How does a nanobody grip a surface where greasy side chains lie among charged ones? The target, a TfoX N-terminal domain-containing protein from unclassified Candidatus Gracilibacteria, poses that problem on a site built mostly of strands. Covering its nonpolar groups is generally favorable, while burying a charge without a partner is costly. All structures and effects on binding here are computed, not measured.

Target: MKNQFPAFLEYFYYDILRDEARFSVKKLFGEWGIFENDKIFAICHDGEIFFRKNKFLDQSQENQFFYFGKGKKVFLPYFRVDEDIFEDFELLEKYISASVENKI

Starting nanobody: QVQLVETGGGLVQAGGSLRLSCAASGNIDSIFLMGWFRQAPGKQRELVAAIMYGGVTSYADSVKGRFTISRDNTKGSVYLQMNSLKPEDTAVYYCAANTNRDDFFDFDYWGRGTQVTVSS

A model of the two together, with the target as the first chain:
Amino acid sequence: MKNQFPAFLEYFYYDILRDEARFSVKKLFGEWGIFENDKIFAICHDGEIFFRKNKFLDQSQENQFFYFGKGKKVFLPYFRVDEDIFEDFELLEKYISASVENKI
Amino acid sequence: QVQLVETGGGLVQAGGSLRLSCAASGNIDSIFLMGWFRQAPGKQRELVAAIMYGGVTSYADSVKGRFTISRDNTKGSVYLQMNSLKPEDTAVYYCAANTNRDDFFDFDYWGRGTQVTVSS
């Protein structure tokens, strides 16, 4: 069965992460989650990547992912990242590890 | 603390049906969401289906129309009815629970799994 990944998720998963033994993606309630060894660390929505809350992120509300539930905003603990980290593998690894380890 | 125990796995012919059960115990009032995952040999564990306390469900595209997740909140149980089984459904099936209402991706409790084998 062929998955219909959003284009940016396909780029991030296959070209940036590039380790299908370590990383996986899962769709739940209409949203795409990105996991390291079955631990959630990020979501992909509308061509943007949001990392699970960690100390490196700008945690202002304007960077926080939300969806509408029953007509109200429901915020998840995921924050938009500076896209520059995708070009710096060592920094990306720090962000991933921090997001996996930091429980809400 | 939440403990999860799966039952109902086994061997079934292609086209057949199987019903998995997951009993939750401990602090079951804390559970926001329960789900089923599966893992075939050499593959990543994948989400199969999930159900919220209020009954809202989510299914992987590969099982829509064939599998049905349901929940008995008074017993703390979740079920997976699997119909029209195919050899590619062969996997260890895991029950999982999410007690973090702020993050529906964060499954923090897992069962030990039950083997489902679909022969051709």

Both chains are numbered sequentially, without an antibody numbering scheme. Every swap is in the binder, and each variant is made from and compared with the reference, the best design so far.

What does Met52Ile/Asp102Trp do? Met52, in CDR2, rests on target Phe29, while Asp102, in CDR3, only grazes target Leu76 and its neighbors.

Prediction: Binding is greatly reduced, and no reliable complex emerges. Tryptophan may be too bulky here, or branched isoleucine may fit Phe29 poorly.

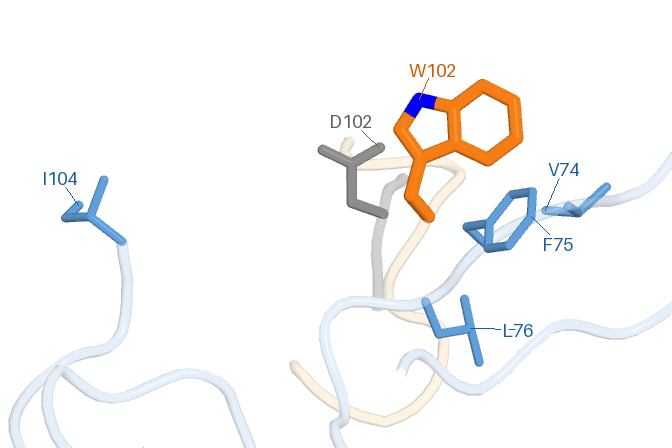
Asp102Trp near target Val74, Phe75, Leu76 and Ile104, with the old side chain gray, the new one orange and target residues blue. Only one of the repeated predictions is pictured each time, with dashes for its possible hydrogen bonds; the discussion ignores those that don't recur across predictions.

How does Asp102Glu/Asp103Tyr fare in CDR3? Asp102 has little contact, whereas Asp103 forms a salt bridge with target Arg52, hydrogen-bonds to Tyr78 and touches Pro77.

Prediction: Binding is reduced. The pose shifts, Glu102 takes over the salt bridge, and Tyr103 lies against Arg52. Framework contacts with target Glu20, Ala21 and Lys26 disappear, and new ones with Tyr67 and Leu76 apparently do not compensate.

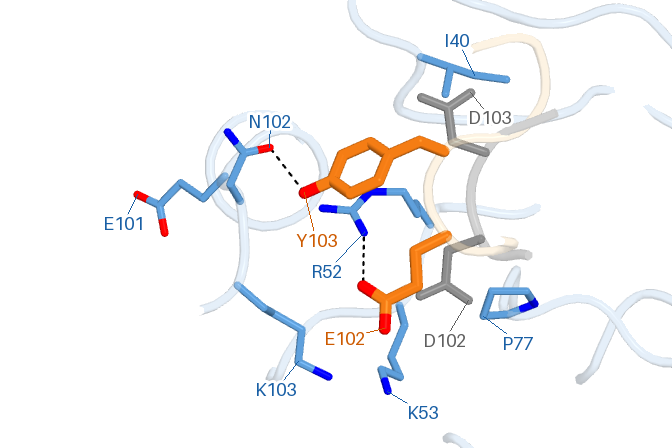
Asp102Glu/Asp103Tyr near target Ile40, Arg52 and Pro77, with the old binder overlaid on the new pose.

What follows from Ser58Asn/Phe104Asp? Ser58, in CDR2, touches target Phe29 and hydrogen-bonds to its backbone. Phe104, in CDR3, sits among target Leu28, Phe29, Glu31, Tyr67 and Leu76.

Prediction: A large reduction in binding leaves no dependable pose. Putting a charge into a mostly nonpolar patch, close to Glu31, is the likelier cause.

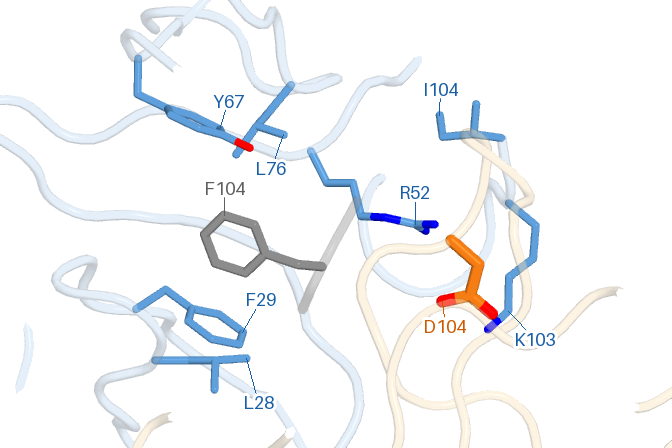
Phe104Asp near target Leu28, Phe29, Tyr67 and Leu76, with the variant overlaid on the earlier pose.

And Ser58Tyr/Asn100Asp? Ser58 holds the target's Phe29 backbone, and Asn100, in CDR3, just brushes target Arg52 and Ile104.

Prediction: Binding is sharply reduced, with no convincing placement of the nanobody. Tyrosine may be too long to preserve the hydrogen bond, though the added charge could also matter.

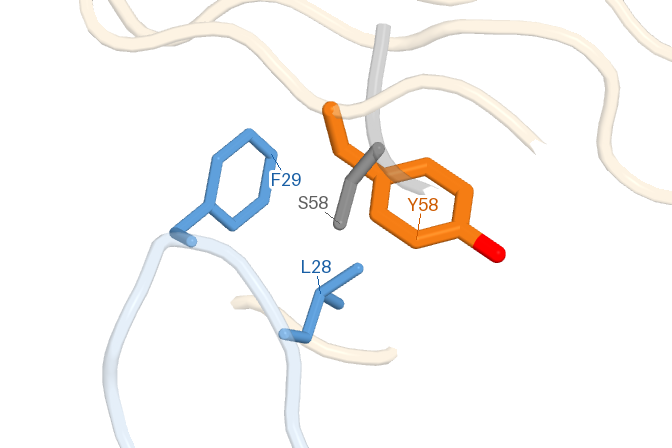
Ser58Tyr beside target Leu28 and Phe29.

What happens with Ser58Asn/Asp103Asn? Ser58 bonds to the target's Phe29 backbone, and Asp103 pairs with target Arg52 and Tyr78.

Prediction: Binding is improved, and this variant becomes the reference. In a shifted pose, Asn58 keeps the hydrogen bond and also reaches Leu28, while Asn103 gives up the salt bridge and rests on Ile40. Binder Phe32 and Met52 gain target Tyr67, and Phe32 also meets Leu76. This added nonpolar contact may outweigh the lost framework contacts, but neither swap can be credited alone.

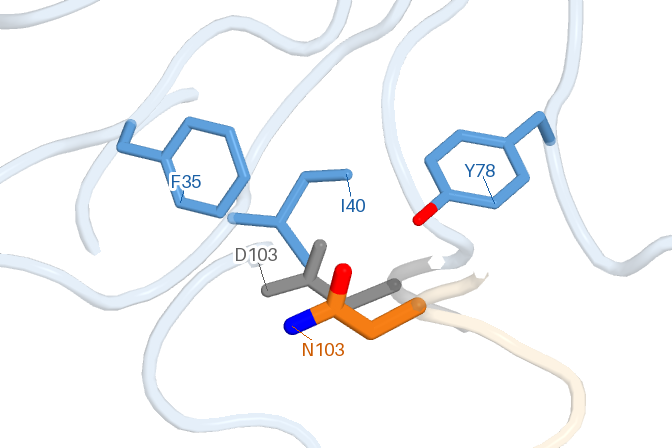
Asp103Asn near target Phe35, Ile40 and Tyr78, with the old binder overlaid on the new pose.

How does Gly54Asn/Phe105Tyr compare? Gly54, in CDR2, shares a backbone hydrogen bond with target Lys70. Phe105, in CDR3, nestles among target Lys26, Leu28, Gly33, Phe35, Ile40 and their neighbors.

Prediction: Binding is greatly reduced, and the pose becomes uncertain. The enclosed site may lack room or a partner for tyrosine's hydroxyl, although Asn54 could be responsible too.

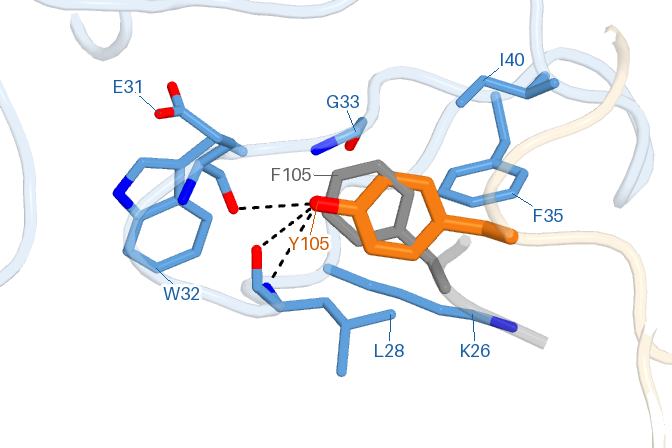
Phe105Tyr among target Lys26, Leu28, Gly33, Phe35 and Ile40.

What about Ile51Phe/Gly54Asn, both in CDR2? Ile51 hardly reaches target Phe29, and Gly54 bonds to the target's Lys70 backbone.

Prediction: The reduction in binding is large, with no trustworthy pose. Position 51 usually points into a nanobody's core, so a ring could distort the loop. Asn54, shared with the previous variant, is also suspect.

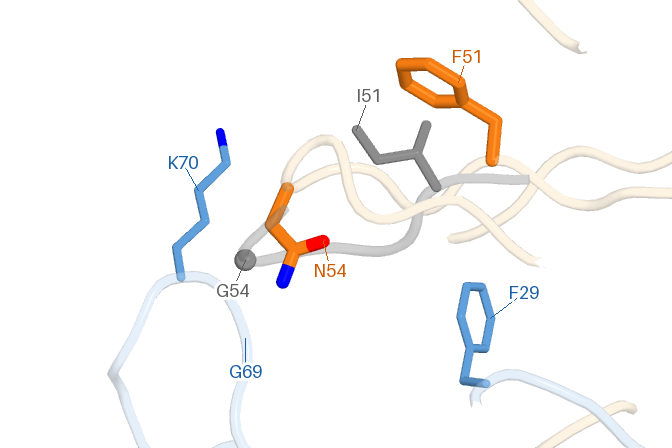
Ile51Phe/Gly54Asn near target Phe29, Gly69 and Lys70.

Where does Leu33Ile/Asn58Ser lead? Leu33, in CDR1, leans on target Phe29, and Asn58 contacts both Leu28 and Phe29.

Prediction: Binding is strongly reduced. Both new residues still touch Phe29, and Ser58 keeps the hydrogen bond but misses Leu28. Binder Tyr53 and Gly54 lose their hold on target Tyr67, Lys70 and Val74, suggesting that small changes around Phe29 can loosen CDR2 farther away.

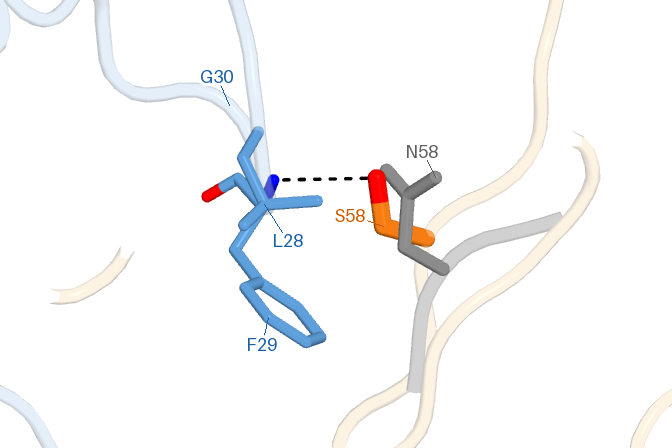
Asn58Ser beside target Leu28, Phe29 and Gly30.

What is the effect of Phe32Trp/Phe105Leu? Phe32, in CDR1, covers target Tyr67 and Leu76, while Phe105 fills the hollow by target Gly33 and Phe35.

Prediction: No reliable complex forms, and binding is greatly reduced. Leucine may underfill the hollow, or tryptophan may crowd its neighbors, even though both are hydrophobic.

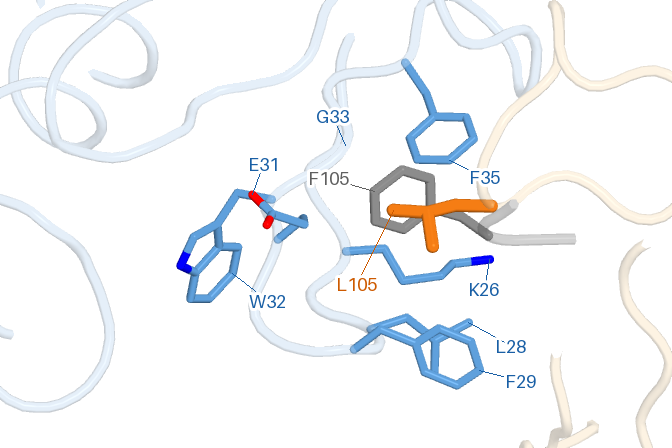
Phe105Leu among target Lys26, Leu28, Gly33 and Phe35.

How does the interface respond to Val56Tyr/Asn103Tyr? Val56, in CDR2, touches target Tyr67, and Asn103 touches target Ile40.

Prediction: Binding is much reduced, and the pose is unresolved. Either ring may be too large. Tyr103 also appears in an earlier weakened variant, though never as a lone swap.

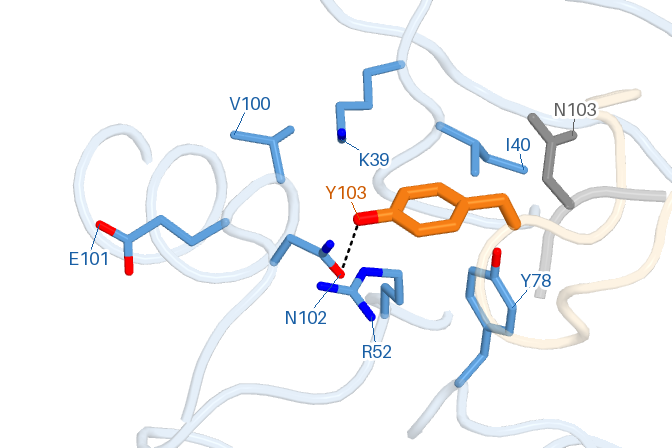
Asn103Tyr near target Ile40, Arg52 and Tyr78.

What comes of Leu33Ile/Gly54Ile? Leu33 lies against target Phe29, and Gly54 offers only its backbone bond to target Lys70.

Prediction: Binding is improved, making this the new reference. Ile33 stays on Phe29, while Ile54 trades the hydrogen bond for contact with Tyr67, Gly69, Lys72 and Val74. Binder Phe32 and Arg101 gain Val74, and Arg101 also reaches Leu76, although several other contacts with Tyr67 lapse. Covering this strand surface with a nonpolar side chain plausibly explains the gain, but Ile54 is not tested alone.

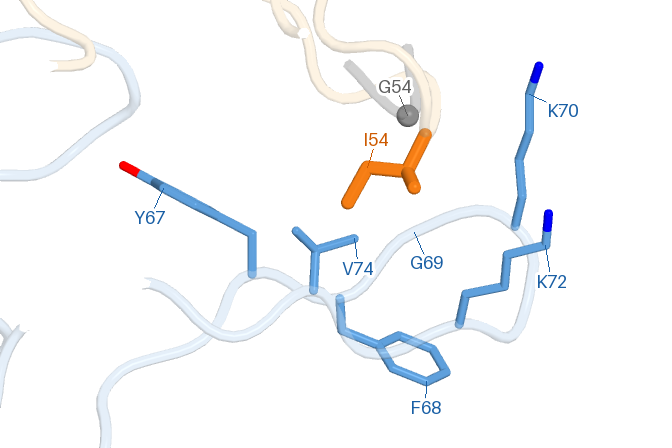
Gly54Ile beside target Tyr67, Gly69, Lys72 and Val74.

What does Tyr53Asp/Asn103Lys bring? Tyr53, in CDR2, now only skims target Lys70 and Lys72, and Asn103 rests on target Ile40.

Prediction: Binding is heavily reduced. Asp53 finds no lasting partner despite the nearby lysines, and Lys103 brings its positive charge close to target Arg52. Repulsion probably contributes, as may the loss of binder Phe32 and Arg101 from target Val74.

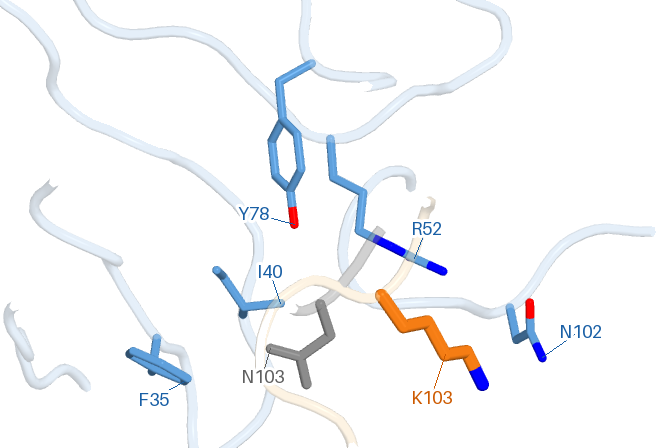
Asn103Lys near target Phe35, Ile40, Arg52 and Tyr78.

How does Ile54Phe/Asn58Ser perform? Ile54 spans target Tyr67, Gly69, Lys72 and Val74, and Asn58 contacts target Leu28 and Phe29.

Prediction: The variant shows a large reduction in binding. Phe54 retains only Gly69 and Val74, Ser58 again misses Leu28, and binder Phe32 and Arg101 leave Val74. A flat ring seems to fit less well than isoleucine, but Ser58 may share the blame.

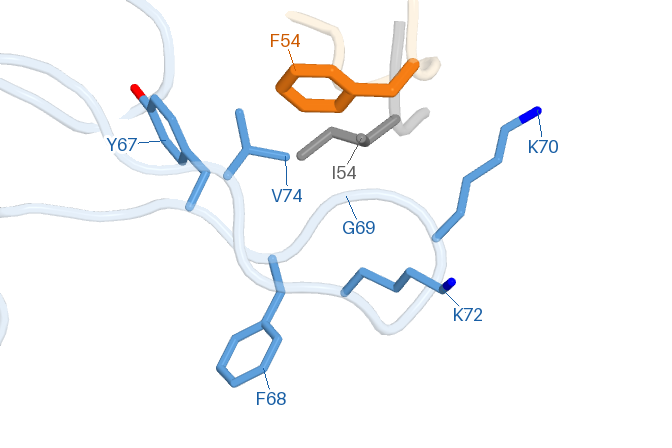
Ile54Phe beside target Tyr67, Gly69, Lys72 and Val74.

What about Phe32Gly/Ile51Ser? Phe32 covers target Val74 and Leu76, while Ile51 makes only glancing contact with target Phe29.

Prediction: Binding is greatly reduced, without a credible pose. Glycine removes the ring that covers those nonpolar residues, and serine may weaken the core beneath CDR2.

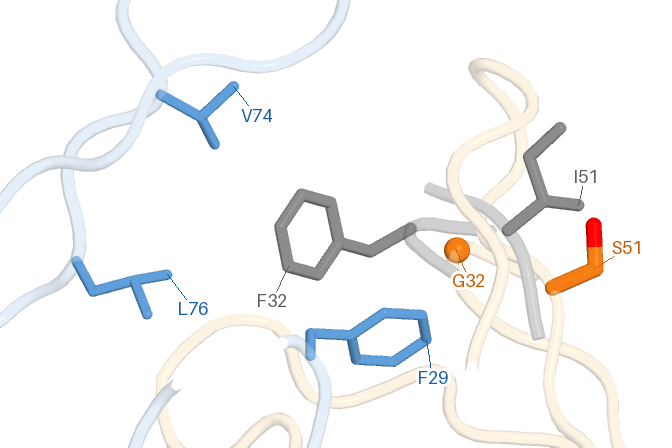
Phe32Gly/Ile51Ser near target Phe29, Val74 and Leu76.

What results from Gly55Leu/Asp102Asn? Gly55, in CDR2, scarcely meets target Lys70. In the reference, Asp102 forms a salt bridge with target Arg52, touches Pro77 and Ile104, and bonds through its backbone to Tyr78.

Prediction: Binding is sharply reduced, and no clear pose remains. Asparagine cannot supply the charge for the salt bridge, and leucine may strain a turn suited to glycine.

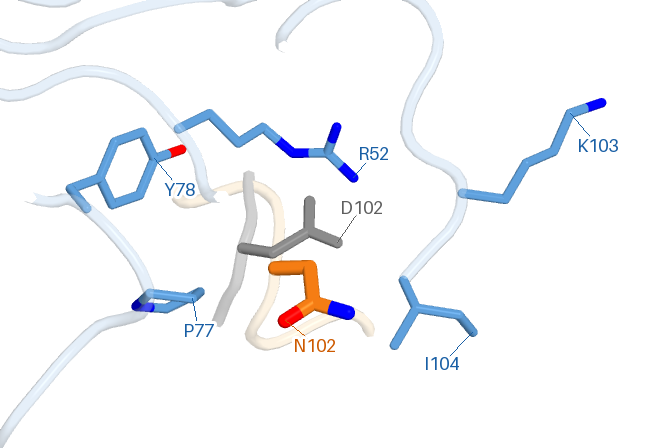
Asp102Asn near target Arg52, Pro77, Tyr78 and Ile104.

How does Ile54Thr/Phe104Asn turn out? Ile54 lies between target Tyr67 and Val74, and Phe104 now sits against target Ile43, Tyr67, Leu76 and Tyr78.

Prediction: With no dependable pose, binding is much reduced. Both swaps put smaller, polar groups against largely nonpolar surfaces, probably sacrificing packing.

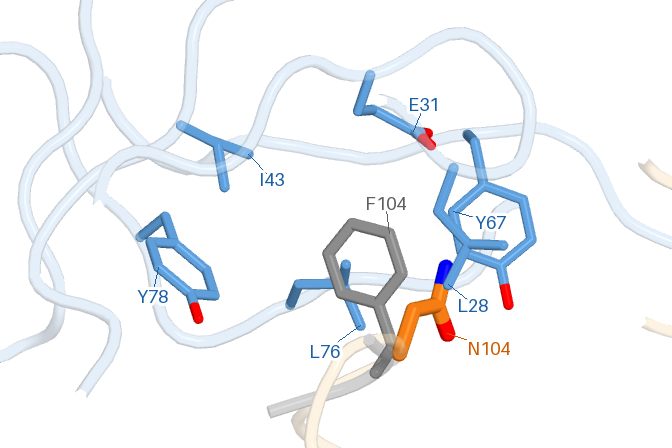
Phe104Asn among target Ile43, Tyr67, Leu76 and Tyr78.

What does Asn58His/Asp102Asn do? Asn58 holds target Leu28 and Phe29, and Asp102 pairs with target Arg52.

Prediction: Binding is greatly reduced, and the nanobody has no reliable placement. A second loss with Asn102 suggests that the charge matters, though histidine may also fit poorly beside Phe29.

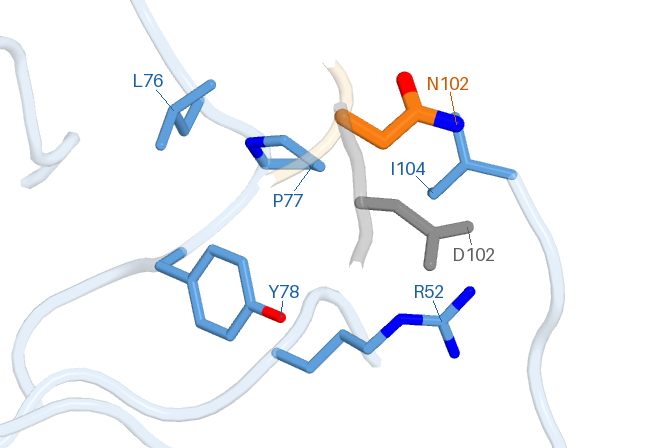
Asp102Asn near target Arg52, Leu76, Pro77 and Tyr78.

The best design overall carries Leu33Ile/Gly54Ile/Ser58Asn/Asp103Asn. Its predicted binding is greatly improved over the start, and its modelled interface is moderately confident.

Final nanobody: QVQLVETGGGLVQAGGSLRLSCAASGNIDSIFIMGWFRQAPGKQRELVAAIMYIGVTNYADSVKGRFTISRDNTKGSVYLQMNSLKPEDTAVYYCAANTNRDNFFDFDYWGRGTQVTVSS

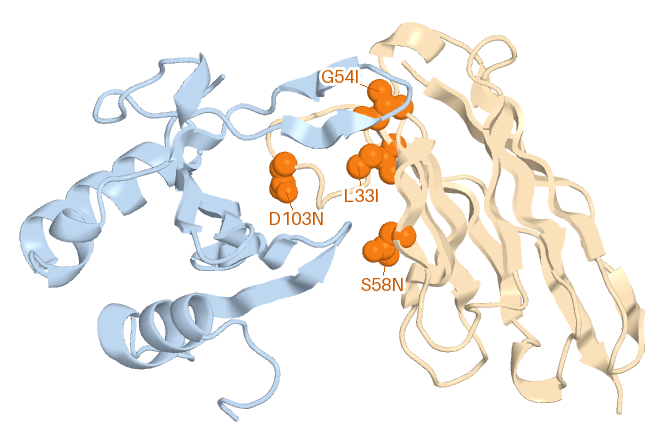
The final complex, with the target pale blue, the binder pale orange and side chains that differ from the start as orange spheres.

Because the swaps come in pairs, what this target wants at any one position remains an inference. The predictions favor a broad nonpolar grip: binder Phe105 in the hollow by target Gly33 and Phe35, Phe104 against Ile43, Tyr67, Leu76 and Tyr78, and Phe32 over Val74 and Leu76. Binder Ile33, Ala50, Met52 and Val56 surround target Phe29, while a branched hydrophobic side chain at binder position 54 covers the surface from Tyr67 to Val74.

Among polar residues, they favor binder Asn58 bonding to the target's Phe29 backbone, an acid at position 102 facing target Arg52, and a small neutral amide at 103. They disfavor polar replacements at 54 and 104, resizing the rings at 32 and 105, bulky rings at 58 and 103, disturbing Ile51, and placing a positive charge beside target Arg52.